Client: My target is cytochrome c from Flavobacteriaceae, with this sequence: MDRGSKLYRKNCVVCHGKNGTGKGKRIPPLAQSDYLLNNIDKSIRGIKYGLKGEIMVNGVTYDKVMKPSGLTDPEITDIMNFILNSWDNTTETLITVETVKKVIKQ

The starting design is a 92-residue minibinder: SRQDDELLSRFRRLLSGKISSKLLDSFNDWVERNYDPSFSFDELVDKIFDFMASPSFRNLVISLLGDEEEADDFLGDLGDEFDLIAQDIENQ

Predicted complex (target, then binder):
């Protein structure tokens, strides 16, 4: 039931907020994020290996480094499914552990 | 720098008003070990987010509140309040 929500609160909430709204121009939102919803593999890669470089989220440019999470593939799966199904992120996509395993460091 | 000094001062003040003086003690100890005066303002903001997200700080908050869910709720709010401080300083 709530493995993903507990993992999100433990690992993501300080930066991305309890409602996934991010932090101004520093930290992008996850709630209703066009980047997240259109780039699921890149989002998984960011959690798994970190994210650096410019991205655009809902028309706003972000250029902050996100560090690798240190989470296992099953934990990343649970977090991604929580995010994708929270805050009216009405996605039909369910992420599997297999999808997460296939994402490699670039 | 002036922004760094103001950020540290305001975050210390924020922590001093919270559930236990141990939070401020933990931050001051972290500053002594990890703060480099050559950090840019943005680097310092990032490092303080890292501090608040660290396992050791999370464990301290859990020990003080007695509940993981309450601790994570508190830390989420702390992150939001810190962000407002950082934004306010940037806009000066």
């Amino acid at each position: 039931m709530d493995r993903g929500s507990k993992l999100y609160r433990k690992n993501c909430v300080v930066c991305h907020g309890k409602n996934g709204t991010g932090k101004g121009k520093r930290i992008p939102p996850l709630a209703q994020s066009d980047y997240l919803l259109n780039n699921i593999d890149k989002s998984i890669r960011g959690i798994k290996y970190g994210l650096k470089g410019e991205i655009m989220v809902n028309g706003v440019t972000y250029d902050k480094v996100m560090k690798p999470s240190g989470l296992t593939d099953p934990e990343i799966t649970d977090i991604m499914n929580f995010i994708l199904n929270s805050w009216d992120n009405t996605t039909e996509t369910l992420i599997t552990v297999e999808t997460v395993k296939k994402v490699i460091k670039q | 720098s002036r922004q760094d000094d103001e950020l540290l001062s305001r975050f210390r003040r924020l922590l001093s008003g919270k559930i236990s003086s141990k939070l401020l003690d933990s931050f001051n100890d972290w500053v002594e070990r990890n703060y480099d005066p050559s950090f840019s303002f943005d680097e310092l903001v990032d490092k303080i987010f890292d501090f608040m997200a660290s396992p050791s700080f999370r464990n301290l908050v859990i020990s003080l509140l007695g509940d993981e869910e309450e601790a994570d709720d508190f830390l989420g709010d702390l992150g939001d309040e810190f962000d407002l401080i950082a934004q306010d300083i940037e806009n000066q």

How does it sit?

Consultant: Mainly with helices 3 and 5 against a positively charged surface. Binder Asp42 and Glu90 pair with target Arg26, and other acidic side chains reach target Arg9, Lys18, Lys23 and Lys67. Binder Phe49 rests on target Cys15, Lys23 and Ile27, while binder Met52 and Ala53 cover target Val14. These structures, like every gain, loss or tie we discuss, are computed rather than measured.

Client: Binder Gly79, in helix 5, only grazes target Val14 and Lys23. Does G79A make the binder stickier?

Consultant: Yes, it is predicted to be stickier, and this becomes the working design. Ala79 packs on target Val14, although binder Met52 leaves that residue and binder Phe49 leaves target Ile27. The methyl probably fills a small gap, and alanine also favors a helix more than glycine does.

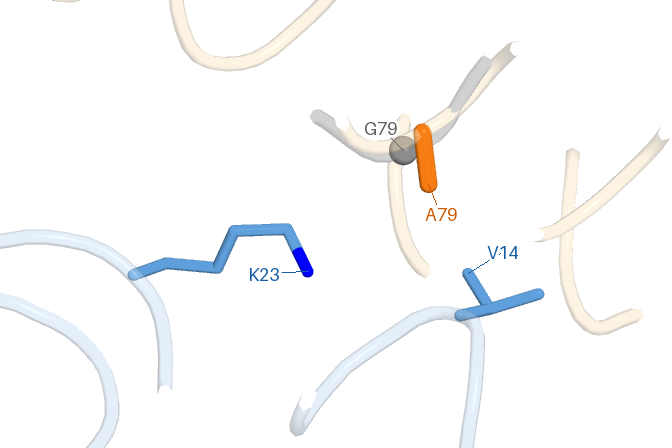
G79A beside target Val14 and Lys23, with the old side chain gray, the new one orange and target residues blue. In every panel, a dashed line is a polar contact in that particular model; the text follows the consensus of the predictions, so the two can differ.

Client: In helix 5, Glu69 pairs with target Arg9, and Asp83 lies against target Lys23. Your verdict on E69D/D83Y: tighter, looser or the same?

Consultant: Tighter, by prediction, so both mutations join the working design. Asp69 forms salt bridges with target Lys6 and Arg9. Tyr83 spreads over target Lys23, Gly24 and Arg26 and hydrogen-bonds to the Lys23 backbone. An aromatic ring suits the long carbon stems of these basic residues, but either mutation could account for the gain.

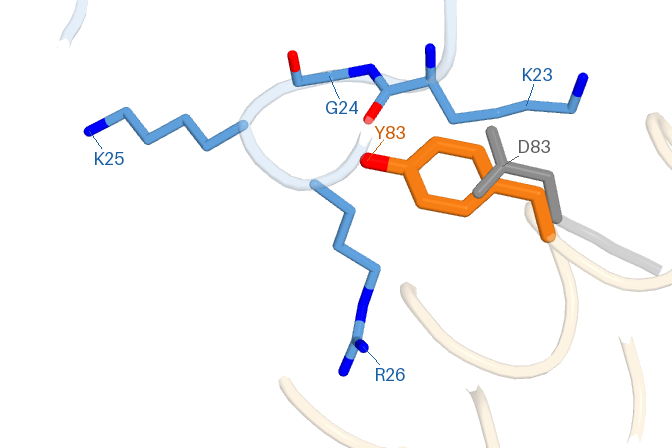
D83Y with target Lys23, Gly24, Lys25 and Arg26.

Client: Ala53, in helix 3, sits against target Val14. Does A53L reduce the binder's hold?

Consultant: Yes, the predicted hold falls sharply. Leu53 still touches target Val14, and binder Asp72 gains contact with target Lys10, so the contacts don't explain the loss. Possibly the larger side chain keeps the helix from seating closely.

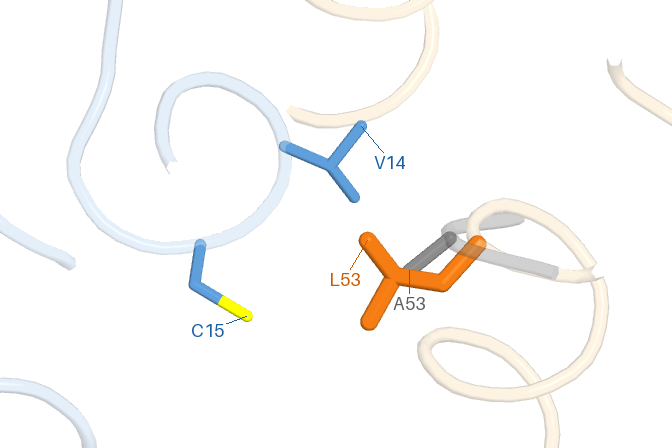
A53L near target Val14 and Cys15.

Client: Asp46, in helix 3, pairs with target Arg26 and Lys64, and Ala79 rests on target Val14. Is D46S/A79I a good or bad idea for binding?

Consultant: Bad: expected affinity drops steeply, and no reliable bound arrangement emerges. Serine gives up a charge, while isoleucine may crowd the space that alanine fills. This variant can't separate those effects.

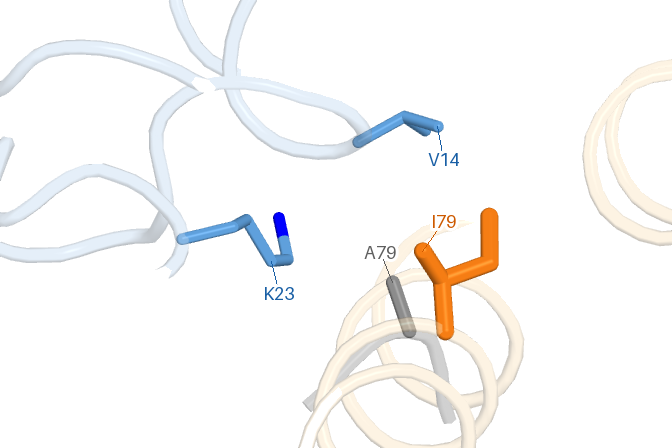
A79I beside target Val14 and Lys23.

Client: Asp42 pairs with target Arg26, Phe49 leans on target Lys23, and Asp77 pairs with target Lys18. Is D42E/F49I/D77V stickier?

Consultant: No, it is predicted to be far less sticky. Glu42 reaches target Arg26 and Lys64, but Ile49 merely brushes target Val14 and Cys15, and Val77 has no lasting contact. Losing the ring's packing and the Lys18 salt bridge could both contribute.

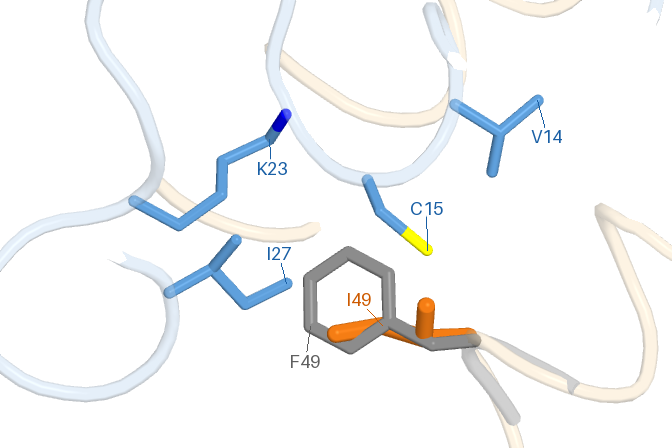
F49I among target Val14, Cys15, Lys23 and Ile27.

Client: Leu75, in helix 5, just skims target Val14. Tighter, looser or the same with L75A?

Consultant: About the same in the prediction, and the working design keeps leucine. Ala75 skims target Val14 too, suggesting that leucine's extra bulk adds little to the interface.

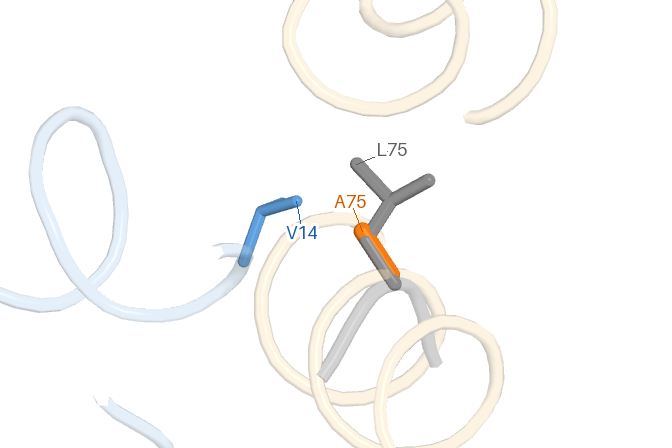
L75A next to target Val14.

Client: In helix 3, Asp42 pairs with target Arg26, Val45 packs against it, and Ala53 meets target Val14. Does D42E/V45I/A53V weaken the hold?

Consultant: Yes, the modelled hold is much weaker. Each new side chain keeps its partner, though binder Asp69 loses target Lys6. The contacts offer little explanation. Added bulk at 53 would fit the A53L result, but it isn't isolated here.

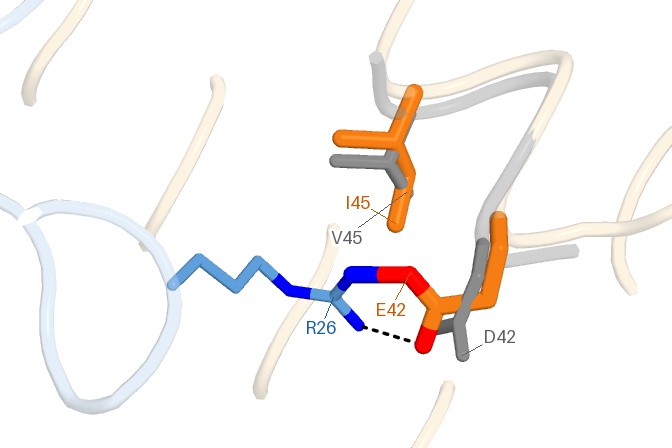
D42E and V45I around target Arg26.

Client: Phe49 lies on target Lys23, Arg58 in helix 4 touches the like-charged target Lys10, and Glu90 pairs with target Arg26. Good or bad idea: F49W/R58Y/E90Y?

Consultant: Bad, with a large predicted loss and no dependable placement on the target. Tryptophan may be too big at 49, and tyrosine at 90 cannot form a salt bridge, but no single cause stands out.

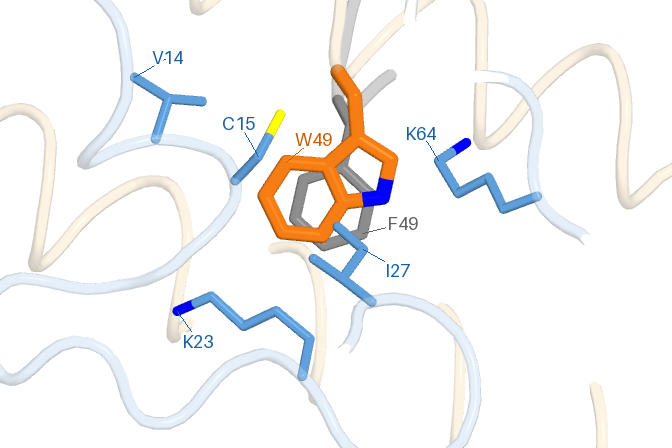
F49W with target Val14, Cys15, Lys23, Ile27 and Lys64.

Client: Gln3, in helix 1, has no steady contact with the target, and Arg58 still lies against target Lys10. Does Q3Y/R58Y add stickiness?

Consultant: No, predicted stickiness falls a long way. Tyr3 stays off the target, and Tyr58 packs on target Lys10 without the charge repulsion. Yet binder Asp46 loses its salt bridge to target Arg26, and binder Asp69 its bridge to target Lys6. The interface may have shifted, though either mutation could be responsible.

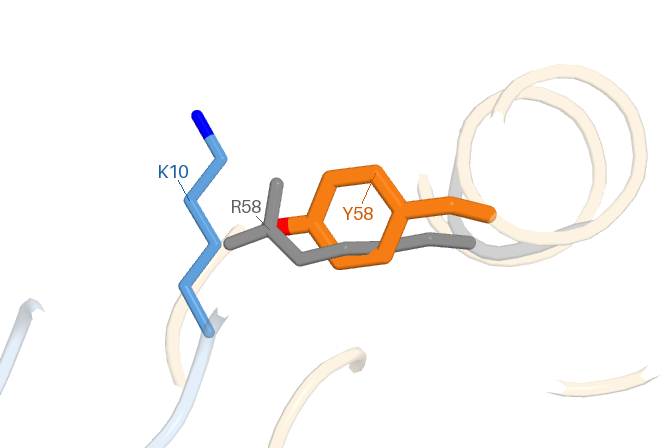
R58Y beside target Lys10.

Client: What is the verdict on F49V/A79I? Phe49 contacts target Lys23, and Ala79 contacts target Val14.

Consultant: Much looser, as computed, with no trustworthy bound structure. Valine may leave a hollow where the ring sits, while isoleucine may overfill position 79. Both variants containing A79I behave this way, though neither tests it alone.

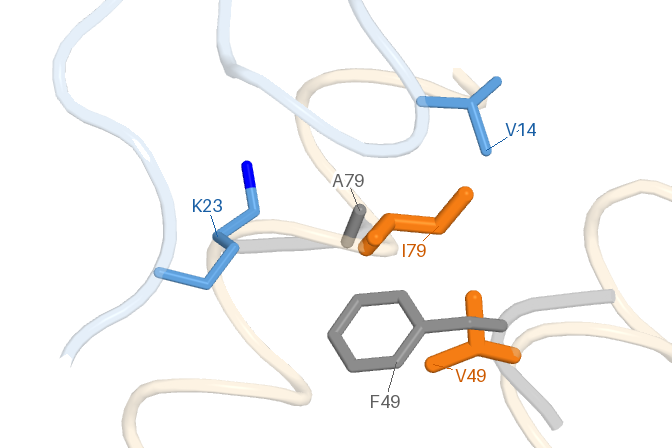
A79I and F49V near target Val14 and Lys23.

Client: Along helix 3, Val45, Phe49 and Ala53 rest on target Arg26, Lys23 and Val14, respectively. Does V45I/F49I/A53L lessen the hold?

Consultant: Yes, the expected hold is greatly reduced. Ile45 only grazes target Arg26, while Ile49 and Leu53 both press on target Val14. Binder Tyr83 gains target Ile27, but binder Asp46 loses its bridge to target Arg26. A53L is costly by itself, so it may explain much of this.

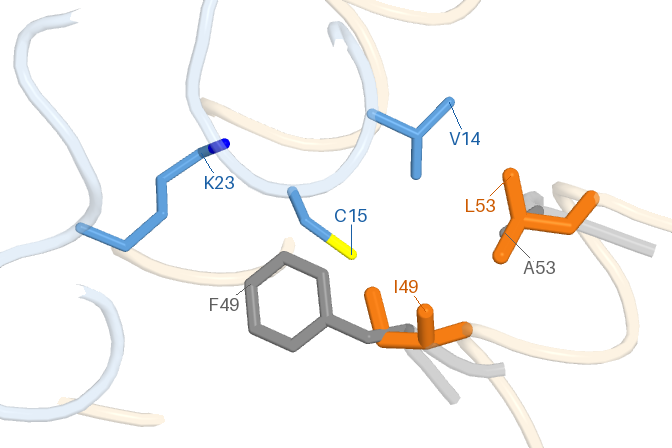
F49I and A53L with target Val14, Cys15 and Lys23.

Client: In helix 5, Asp73, Asp80 and Glu90 pair with target Lys18, Lys23 and Arg26, in that order. Is D73E/D80F/E90Y a good idea?

Consultant: No, predicted affinity plunges, and the binder's position becomes uncertain. Trading acids for aromatic rings probably sacrifices attraction to this basic surface, although the individual effects are unknown.

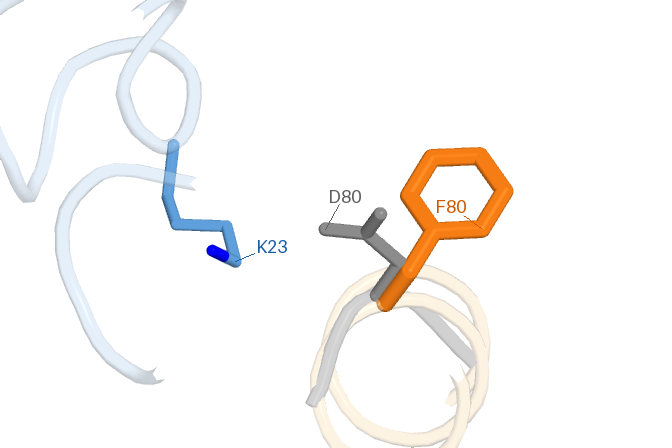
D80F beside target Lys23, with the variant overlaid on the working design's pose.

Client: Ala53 and Ala79 pack on target Val14, and Leu75 brushes it. Is A53S/L75K/A79V any stickier?

Consultant: No, far less sticky by prediction, with no convincing docked arrangement. A hydroxyl, a positive charge and a branched side chain all arrive around a nonpolar target residue, and any of them could disturb the fit.

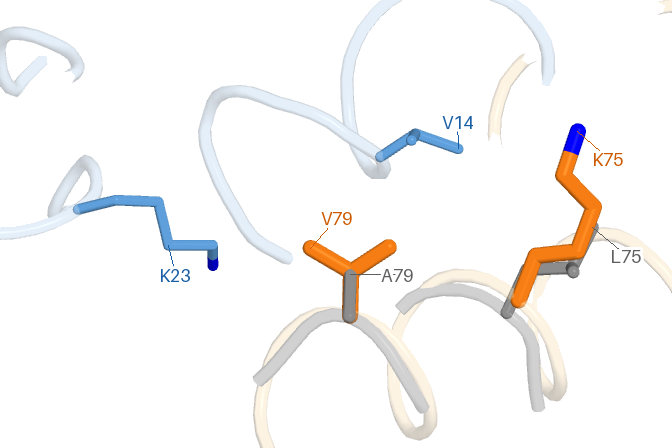
A79V and L75K near target Val14 and Lys23.

Client: Asp72 lies against target Arg9, while Asp77 and Glu90 pair with target Lys18 and Arg26. Tighter, looser or the same for D72E/D77E/E90M?

Consultant: Far looser in the model. Glu72 forms salt bridges with target Lys6 and Arg9, but Glu77 and Met90 make no steady contact, and binder Asp69 loses its bridge to target Arg9. The new pairings apparently don't offset the losses. Position 77 shows that keeping a charge doesn't guarantee keeping its partner.

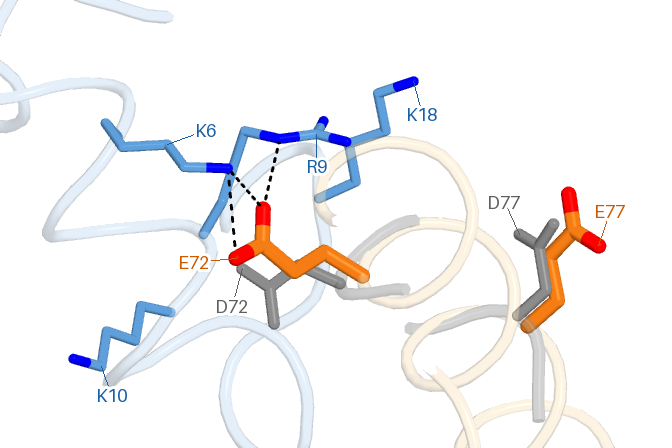
D72E and D77E with target Lys6, Arg9, Lys10 and Lys18.

Client: Asp42 forms a salt bridge with target Arg26. Does D42W loosen the hold?

Consultant: Yes, the predicted hold is reduced. Trp42 packs on target Arg26, but the salt bridge goes, and binder Val45 loses contact with that arginine. Here a ring seems a poor exchange for a negative charge.

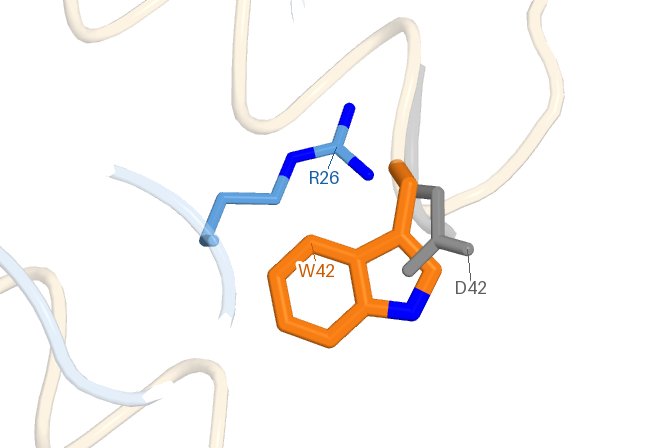
D42W against target Arg26.

Client: Besides Asp42 pairing with target Arg26, there is Gly76 in helix 5, which just reaches target Val13. Good or bad idea: D42Y/G76W?

Consultant: Bad: computed binding drops heavily, and no credible complex emerges. Tyrosine removes the charge at 42, and tryptophan may not fit where glycine approaches the target. Their shares can't be separated.

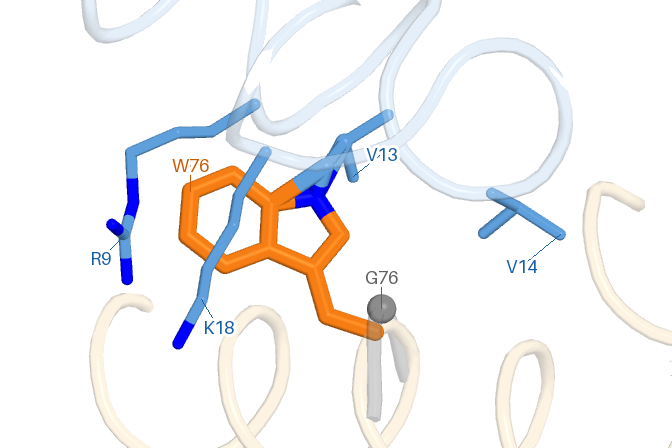
G76W among target Arg9, Val13, Val14 and Lys18.

Client: Ala79 nestles against target Val14. Does A79Y make the binder stickier?

Consultant: No, it is predicted to be much less sticky, without a reliable bound position. This lone mutation agrees with the variants carrying valine or isoleucine here: there seems to be room for a methyl and little more.

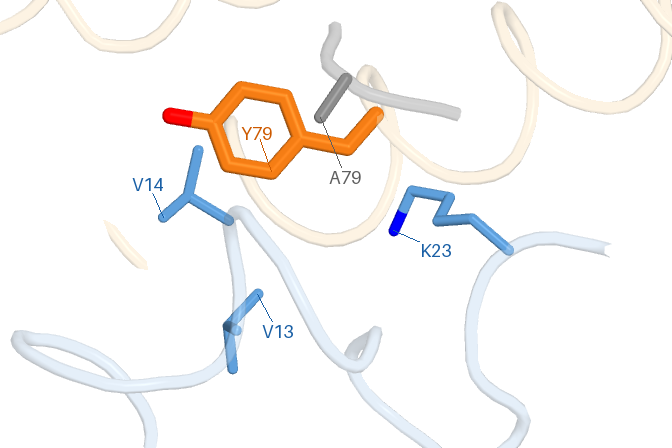
A79Y near target Val13, Val14 and Lys23.

Client: Asp46 pairs with target Arg26 and Lys64. In helix 5, Ala86 has no steady contact, and Glu90 pairs with target Arg26. Your verdict on D46S/A86V/E90D?

Consultant: Tighter, as predicted, making this the working design. Ser46 has no lasting contact, Val86 grazes target Arg26, and Asp90 keeps the salt bridge. Binder Tyr83 gains a hydrogen bond to target Arg26, and binder Asp73 pairs with target Arg9, while binder Asp69 loses its bridges. The surroundings of Arg26 may fit better, but no mutation can be credited alone. Since D46S is tolerated here, A79I looks the likelier cause of the loss with D46S/A79I.

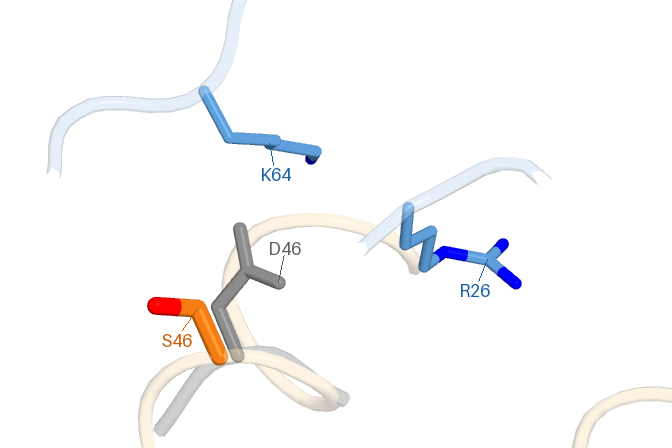
D46S with target Arg26 and Lys64.

Client: Which design is best overall?

Consultant: That one, carrying D46S/E69D/G79A/D83Y/A86V/E90D. It is predicted to bind far better than the start, with a confidently modelled interface. Its sequence is: SRQDDELLSRFRRLLSGKISSKLLDSFNDWVERNYDPSFSFDELVSKIFDFMASPSFRNLVISLLGDEDEADDFLGDLADEFYLIVQDIDNQ

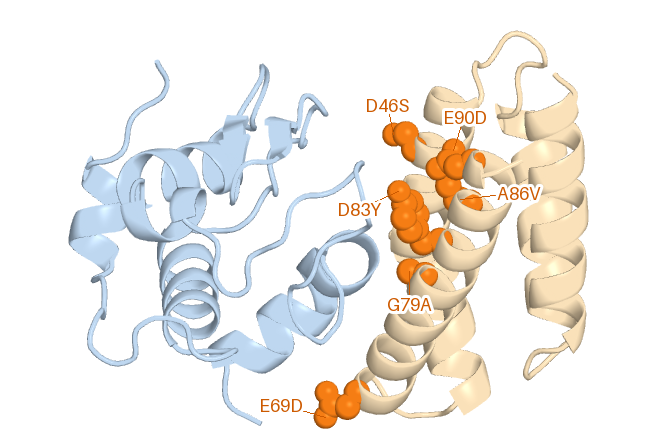
The whole final complex, with the target pale blue, the binder pale orange and side chains that differ from the start as orange spheres.

Client: So what does this target want from a binder?

Consultant: The predictions favor an acidic face around a close-fitting nonpolar center. Binder Asp42 and Asp90 pair with target Arg26, Asp50 with target Lys67, Asp73 with target Arg9 and Lys18, Asp77 with target Lys18, and Asp80 with target Lys23. In the center, they favor alanine at binder positions 53 and 79, against target Val14. Binder Phe49 covers target Lys23 and Ile27, and Tyr83 adds packing and hydrogen bonds along the target's Lys23 to Arg26 loop, though neither position is tested alone. The leucine at binder position 75 and the charge at 46 appear dispensable.

The clearest things to avoid are bulk at binder positions 53 and 79 and a ring in place of the acid at 42. Less certainly, because the evidence comes from combined mutations, the predictions favor leaving binder Phe49, Arg58, Gly76, Asp77 and Asp80 alone and keeping an acid at 90.